# Tuning a helical minibinder against a CYTH domain

The surface this binder covered ran from a proline-rich stretch near the target's N-terminus, across the ends of several strands, to a short helix and its neighbouring loops. It mixed exposed hydrophobic side chains with acidic ones. The target was a CYTH domain-containing protein from Actinomycetes, and the binder was a 92-residue miniprotein that met it mainly with the first and fourth of its four helices.

Target sequence: MKRVIGPLSPPPSAYTEDVVFTHPGGDAELRCIYERNGAMFAGGLRFRRVRAYRFRAESYSTPWHIEGAYDTLVEVEQSDWVEELVSAEPGEAWGQRTIRHFLIYIDGSGAYEMAAESCEWIQEVAA

Starting binder: GKKEDSKLIILMAKSKLEAMKRNAKFLEPEEAKRNIKFMEDDIEALEEQFKKDPSLDKQIAVLKEKKKTVSKEKAKIIQNRIRILEHYKANQ

This is the structural model for those sequences.
Amino acid sequence: MKRVIGPLSPPPSAYTEDVVFTHPGGDAELRCIYERNGAMFAGGLRFRRVRAYRFRAESYSTPWHIEGAYDTLVEVEQSDWVEELVSAEPGEAWGQRTIRHFLIYIDGSGAYEMAAESCEWIQEVAA
Amino acid sequence: GKKEDSKLIILMAKSKLEAMKRNAKFLEPEEAKRNIKFMEDDIEALEEQFKKDPSLDKQIAVLKEKKKTVSKEKAKIIQNRIRILEHYKANQ
């Protein structure tokens, strides 16, 4: 099931509708512009060593993509998607690598899912 | 169907409220309380309206007018509601 990791950090008081997804090298970044107590900031999430990702636009997201994950980073435990990815990979070298299933539904954008080794917050800066 | 659409619309609104509650401790306390209460009341009105009259066009029009008269923070809440309703109108 879904385990809450935390809100999009640092926690905004409001989001703008701007989310930028980029795929630098083997990583992925979700960069956002948001407010906190009347000031504007830029920040987001960085996922390390991404094996796969998928996106569903807001108009096509299902209850599963939304429930518990609205503006909230979660980890999907015992992920069927991760099991599928692992079973489809050739080679035994993958046995030690950890693949985690991350999900966040971002207001105004949609559901972002990452099959990745880890996740961290991007250093917030004034915007 | 319209019944299935209203369930998802309400789920999205309730999920946003849950996020607002989780984040309240990092924000101005009294403003967070007012915005949460506003959102709770908005969800209750939405649930009642779907029981009575599921017309998305009317709900969108009323919300667009209300948005013009509220604070910046409440306007963002109302805009999120408008966007959700317009999504379901477009997919009927």

Every structure and binding outcome here was computed, and none was measured. At each step, a script mutated the incumbent, meaning the best binder so far, and the variant was compared with it.

## Step 1: Position 16

Lysine 16, in the binder's first helix, was changed to tyrosine. It had packed against the target's Tyr70 and formed salt bridges with Asp71 and Asp107.

The variant's predicted grip was looser than before, so the incumbent stayed. No reliable bound arrangement emerged. A neutral ring cannot make salt bridges, which probably mattered beside these aspartates.

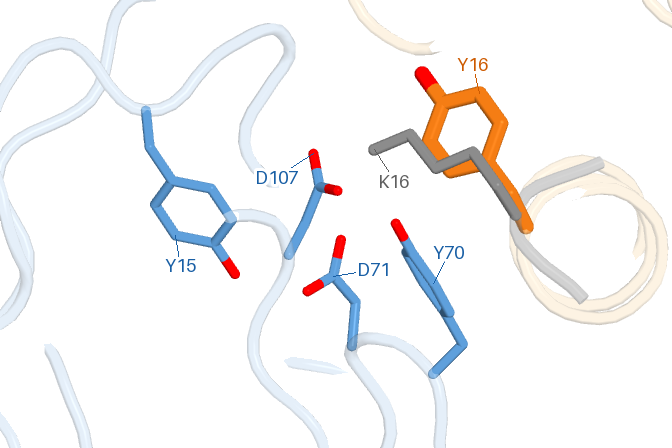
Lysine 16 (gray) to tyrosine (orange), with the target's Tyr15, Tyr70, Asp71 and Asp107 (blue). These views use one predicted model apiece and draw its polar contacts as dashes; only those that persist from model to model count as bonds in the text.

## Step 2: Positions 23, 28 and 91

Asparagine 23 became glutamate, glutamate 28 became aspartate, and asparagine 91 became serine. The originals only grazed the target: Asn23 at Pro7, Pro11 and Pro12, Glu28 at Asn37, and Asn91 at Ser59 and Tyr60.

If I had to sum up the prediction in a word, it'd be worse. The trio was dropped. Its placement on the target was too uncertain for contacts to explain why.

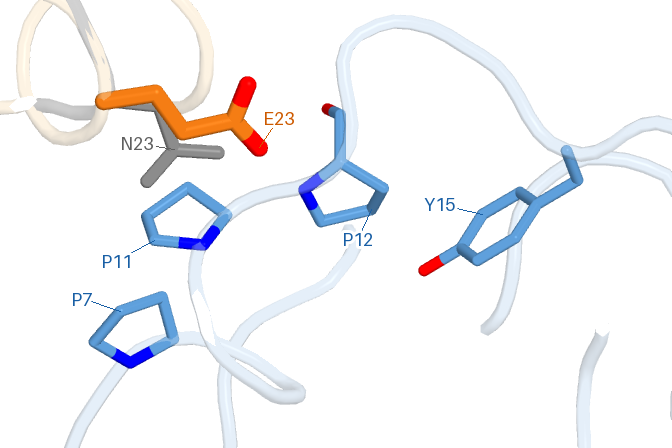
Asparagine 23 to glutamate, with the target's Pro7, Pro11, Pro12 and Tyr15.

## Step 3: Position 73

Glutamate 73, in the fourth helix, was changed to alanine. Its negative charge had sat close to the target's Glu35.

Applied to this binder, the mutation was predicted to benefit binding, and the variant became the incumbent. Ala73 packed against Glu35, suggesting that removing the repulsion let the helix settle. Binder Lys76 gained packing on the target's Tyr15 and Thr16, and binder Asn23 on Pro11, although binder Arg22 stopped packing on Thr72.

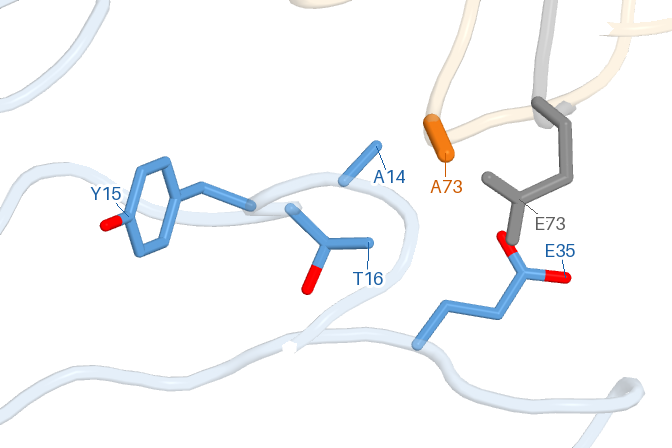
Glutamate 73 to alanine, with the old binder overlaid on the new pose beside the target's Ala14, Tyr15, Thr16 and Glu35.

## Step 4: Positions 15 and 28

Serine 15 became asparagine, and glutamate 28 became aspartate. The first-helix serine had rested on the target's Tyr70, while the loop glutamate brushed Asn37.

The flag on this pair was a possible no-op for predicted affinity, and neither was kept. Asn15 added packing on the target's Ile66 and a hydrogen bond to the Gly68 backbone. Asp28 made a backbone hydrogen bond to Asn37. The extra contacts brought no evident benefit.

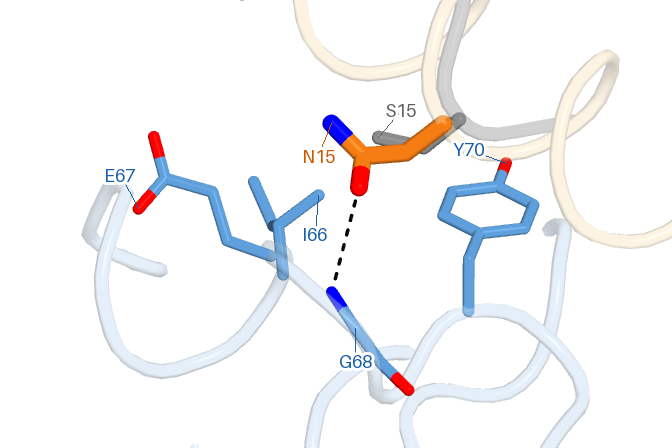
Serine 15 to asparagine, with the target's Ile66, Glu67, Gly68 and Tyr70.

## Step 5: Positions 16, 23 and 31

Lysine 16 became serine, asparagine 23 became leucine, and glutamate 31 became lysine. On the target, the lysine had engaged Tyr70, Asp71 and Asp107, the asparagine Pro11, and the glutamate Asn37.

Where these mutations were made, predicted affinity fell steeply, and the incumbent stood. The variant had no dependable docking position. Losing Lys16's salt bridges was a plausible cause, as in step 1, but the other mutations could have contributed.

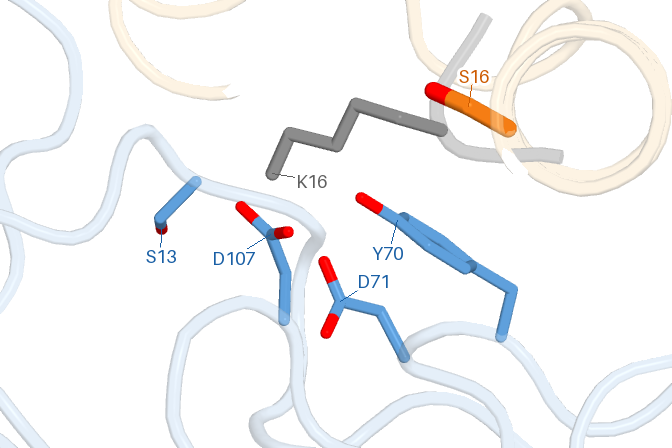
Lysine 16 to serine, with the target's Ser13, Tyr70, Asp71 and Asp107.

## Step 6: Position 28

Glutamate 28, in the loop after the first helix, was changed to aspartate on its own. It had lightly touched the target's Asn37.

Within the binder, this change left predicted affinity essentially unaltered and was not adopted. The backbone hydrogen bond to Asn37 reappeared. Shortening the side chain while keeping its charge seemed to matter little here.

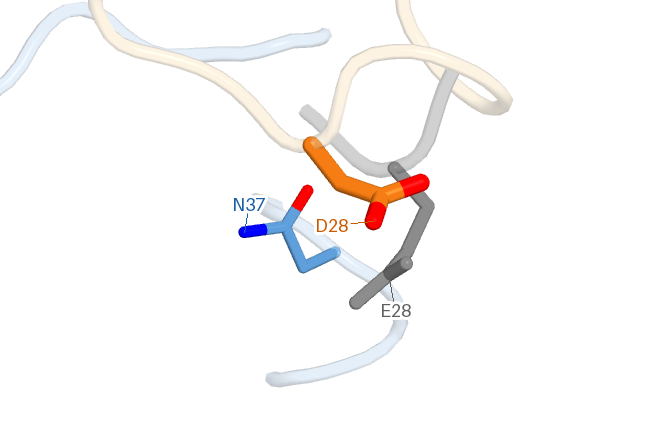
Glutamate 28 to aspartate, with the target's Asn37.

## Step 7: Positions 15, 77 and 81

Serine 15 became asparagine, isoleucine 77 became valine, and arginine 81 became glutamine. The serine had packed on the target's Tyr70, the isoleucine had skimmed Ala14 and Asp107, and the arginine had no consistent partner.

The modelled grip was looser than before, and the set was discarded. Asn15 repeated its step 4 contacts, Val77 grazed only Asp107, and Gln81 found no partner. Losing a positive charge near an acidic surface may have hurt, though the contacts did not show it.

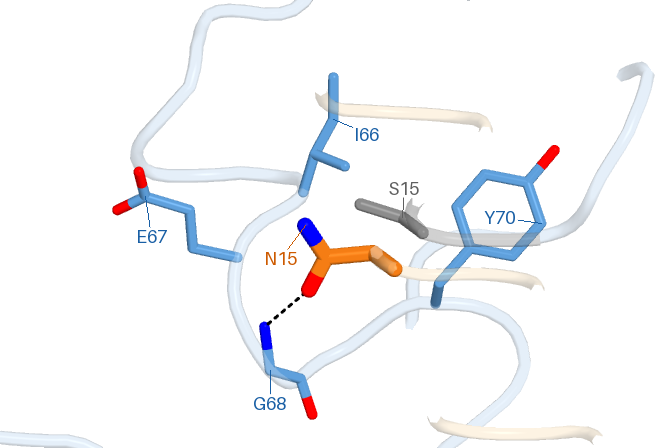
Serine 15 to asparagine, with the target's Ile66, Glu67, Gly68 and Tyr70.

## Step 8: Positions 15 and 59

Serine 15, resting on the target's Tyr70, became asparagine. Glutamine 59, in the third helix and without lasting target contact, became alanine.

In a word, the prediction was better, and both mutations entered the incumbent. Asn15 again engaged the target's Ile66, Gly68 and Tyr70, while Ala59 stayed off the interface. Those contacts had not sufficed in step 4, so alanine's preference for helices may have helped, but it was never tested alone.

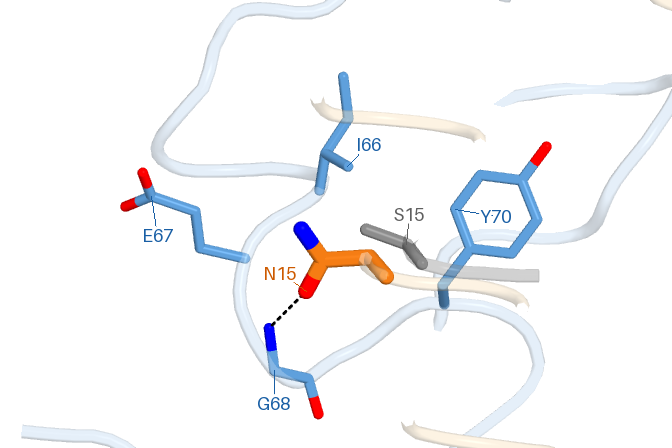
Serine 15 to asparagine, with the target's Ile66, Glu67, Gly68 and Tyr70.

## Step 9: Positions 11, 26 and 83

Leucine 11 became lysine, phenylalanine 26 became leucine, and arginine 83 became threonine. On the target, the leucine had covered Pro63 and Glu67, and the phenylalanine Pro11 and Pro12. The arginine had paired with Glu58 and hydrogen-bonded to the Gly108 backbone.

These mutations were predicted to be detrimental to binding and were rejected. Lys11 gained a salt bridge to the target's Glu67 but left Pro63, Leu26 shifted to Pro7, and Thr83 lost steady contact. The new bridge apparently could not offset the losses.

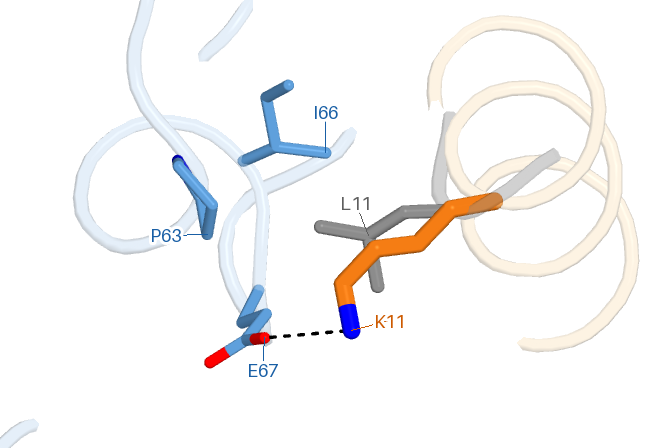
Leucine 11 to lysine, with the target's Pro63, Ile66 and Glu67.

## Step 10: Positions 31 and 87

Glutamate 31, in the second helix, became glycine, and histidine 87, in the fourth, became tyrosine. The glutamate had brushed the target's Asn37, and the histidine had lain against Ser59 and Tyr60.

The prediction flagged a possible affinity loss, so the incumbent remained. Gly31 had no steady partner, Tyr87 retained only Ser59, and binder Arg83 lost its hydrogen bond to the target's Gly108. Either a poorer ring fit or a helix loosened by glycine could have been responsible.

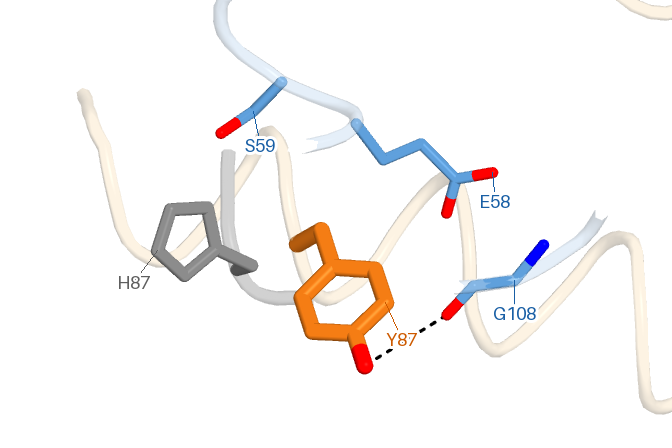
Histidine 87 to tyrosine, with the old binder overlaid on the new pose beside the target's Glu58, Ser59 and Gly108.

## Step 11: Positions 67 and 74

Lysine 67, in the third helix, became glutamate, and lysine 74, in the fourth, became isoleucine. Neither had touched the target consistently.

With this pair in place, predicted affinity climbed, and both were carried forward. The new residues also stayed off the interface, so contacts offered no explanation. An effect on the binder's own fold was one possibility.

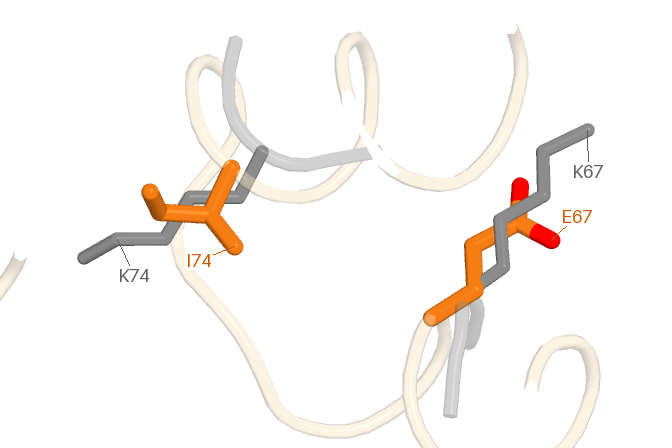
Lysine 67 to glutamate and lysine 74 to isoleucine, with no target residue near enough to draw.

## Step 12: Position 28

Glutamate 28 was again changed to aspartate. In this incumbent, it packed on the target's Asn37 and made a backbone hydrogen bond to it.

The change did not appreciably alter computed affinity and was left out. Asp28 kept the hydrogen bond but lost the packing, which suggested that the packing contributed little.

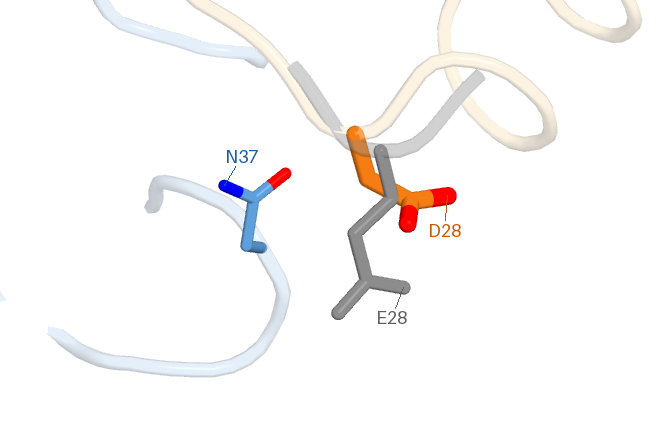
Glutamate 28 to aspartate, with the target's Asn37.

## Step 13: Position 86

Glutamate 86, a fourth-helix residue with no regular target partner, was changed to lysine.

The predicted grip was about as tight as before, and the glutamate stayed. Lys86 found no partner either, so the reversed charge was probably too remote from the target's acids to matter.

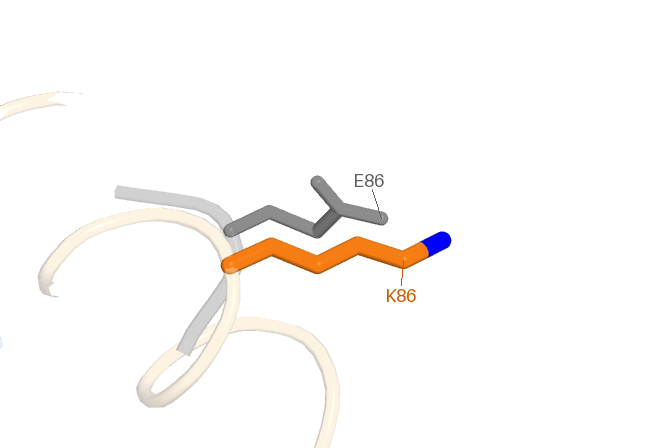
Glutamate 86 to lysine, with no target residue near enough to draw.

## Step 14: Positions 25, 28 and 77

Lysine 25 became proline, glutamate 28 became aspartate, and isoleucine 77 became valine. The lysine, late in the first helix, had no stable contact. The glutamate had engaged the target's Asn37, and the isoleucine had grazed Ser13 and Asp107.

My one-word summary of the prediction would be better, and this became the incumbent. The new residues made little contact themselves. However, binder Leu27, Ala73 and Lys76 gained packing on the target's Pro11, Ser13 and Ala14, respectively, while binder Lys16 lost its bridge to Asp107. The binder seemed to have reseated, though no single mutation could be credited.

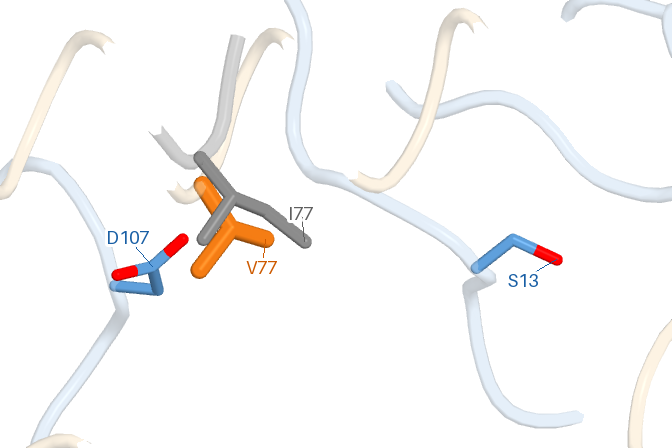
Isoleucine 77 to valine, with the target's Ser13 and Asp107.

## Step 15: Position 12

Methionine 12, in the first helix, was changed to valine. It had packed against the target's Ile66 and Tyr70.

The mutation was predicted to be severely detrimental to binding and was not kept. Val12 reached Tyr70 but not Ile66, which binder Leu8 also lost, although binder Leu11 picked it up. Short, branched valine probably could not fill the space that flexible methionine had, and it also suits helices less well.

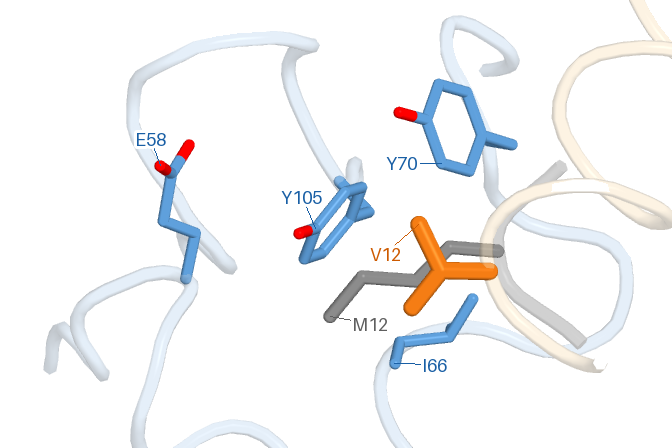
Methionine 12 to valine, with the target's Glu58, Ile66, Tyr70 and Tyr105.

## Step 16: Positions 15, 83 and 88

Asparagine 15 became tyrosine, arginine 83 became lysine, and tyrosine 88 became glutamate. On the target, the asparagine had engaged Ile66, Gly68 and Tyr70, the arginine Glu58 and Gly108, and the tyrosine Ser59.

The flag here was a possible large loss of predicted affinity, and the incumbent held. Binder Tyr15 packed on the target's Pro63, Ile66 and Glu67, while binder Leu8, Leu11 and Met12 each lost packing, suggesting crowding. Lys83 merely brushed Ser59 despite keeping the charge, and Glu88 lost contact. Blame could not be divided among them.

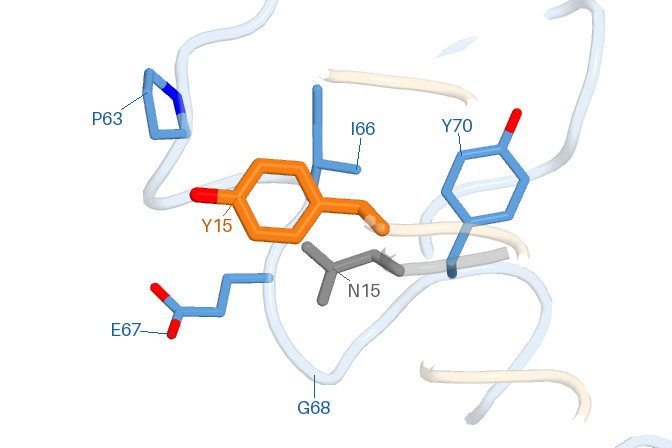
Asparagine 15 to tyrosine, with the target's Pro63, Ile66, Glu67, Gly68 and Tyr70.

## Step 17: Position 27

Leucine 27, in the loop after the first helix, was changed to phenylalanine. It had packed on the target's Pro11 and Arg36.

Where this mutation was made, predicted affinity was roughly preserved, and the leucine stayed. The ring additionally reached the target's Pro12 and Ser13, but binder Glu31 lost its hydrogen bonds to Ser13 and Asn37. Gains and losses may have cancelled.

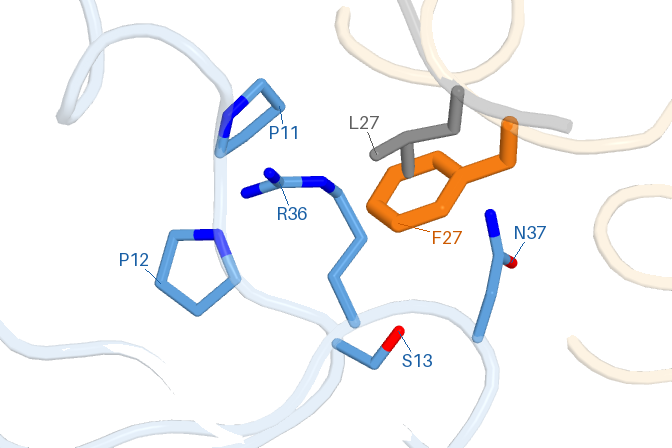
Leucine 27 to phenylalanine, with the target's Pro11, Pro12, Ser13, Arg36 and Asn37.

## Step 18: Positions 16, 84 and 88

Lysine 16 became methionine, isoleucine 84 became lysine, and tyrosine 88 became phenylalanine. The lysine had engaged the target's Tyr70 and Asp71, while the isoleucine had packed on Glu58 and the tyrosine on Ser59.

Together, the changes sharply decreased predicted affinity and were discarded. Met16 packed on the target's Tyr70 and Asp107 but lost the Asp71 bridge, and Phe88 kept Ser59. Lys84 bridged to Glu58 and Asp107 and hydrogen-bonded to Tyr70, while binder Arg81 lost its own bond to Tyr70. A new charge nearby seemed no substitute for Lys16, though this was not isolated.

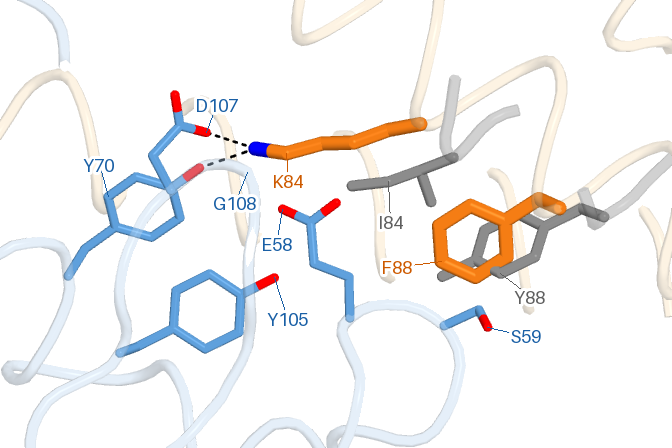
Isoleucine 84 to lysine and tyrosine 88 to phenylalanine, with the target's Glu58, Ser59, Tyr70, Tyr105, Asp107 and Gly108.

## Step 19: Positions 8, 23 and 73

Leucine 8 became lysine, asparagine 23 became glutamate, and alanine 73 became glutamate. On the target, the leucine had covered Pro63 and Ile66, the asparagine Pro7 and Pro11, and the alanine Ser13.

The modelled grip was far looser than before, and the incumbent stayed. Lys8 traded hydrophobic packing for hydrogen bonds to the backbone of the target's Glu58, Ser59 and Ser61. Glu23 retained only Pro11, and Glu73 packed on Ser13 and Ala14. Uncovering the hydrophobic patch and adding acids against an acidic target were both plausible costs.

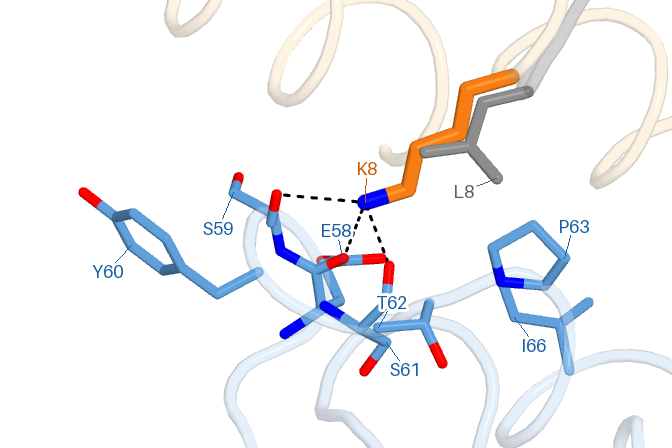
Leucine 8 to lysine, with the target's Glu58 to Pro63 stretch and Ile66.

## What this target wants

The best design came from step 14, accumulating the mutations kept in steps 3, 8, 11 and 14. It was predicted to bind far better than the starting binder, with a confidently modelled interface.

Final binder: GKKEDSKLIILMAKNKLEAMKRNAPFLDPEEAKRNIKFMEDDIEALEEQFKKDPSLDKAIAVLKEKEKTVSKAIAKVIQNRIRILEHYKANQ

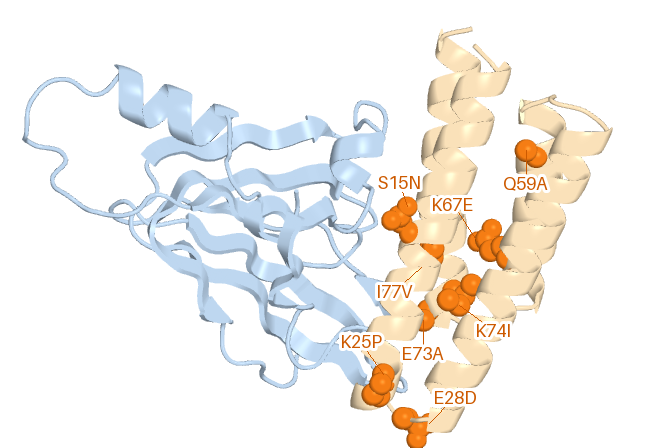
The final complex, with the target pale blue, the binder pale orange and the side chains that differ from the start as orange spheres.

Along the binder's first helix, the predictions favored hydrophobic Leu8, Leu11 and Met12 over the target's Pro63, Ile66 and Tyr70, with methionine's importance shown most directly. Position 15 accommodated a modest polar residue. Position 16 favored lysine beside the target's Asp71, as every variant replacing it fared worse. Binder Asn23, Phe26 and Leu27 covered the target's Pro11 region, where either leucine or phenylalanine served at 27.

Along the fourth helix, they favored a small, neutral residue at 73 and arginines at 81 and 83, facing the target's Asp107 and Glu58. Binder Ile84, His87 and Tyr88 packed along the target's Glu58 to Tyr60 loop. Apart from position 73, this evidence came from combined mutations and was less certain.

The predictions argued against an acid at binder position 73, a short branched residue at 12 and, more tentatively, a bulky ring at 15. They also disfavored variants that gained polar contacts by giving up hydrophobic packing on the target's short helix.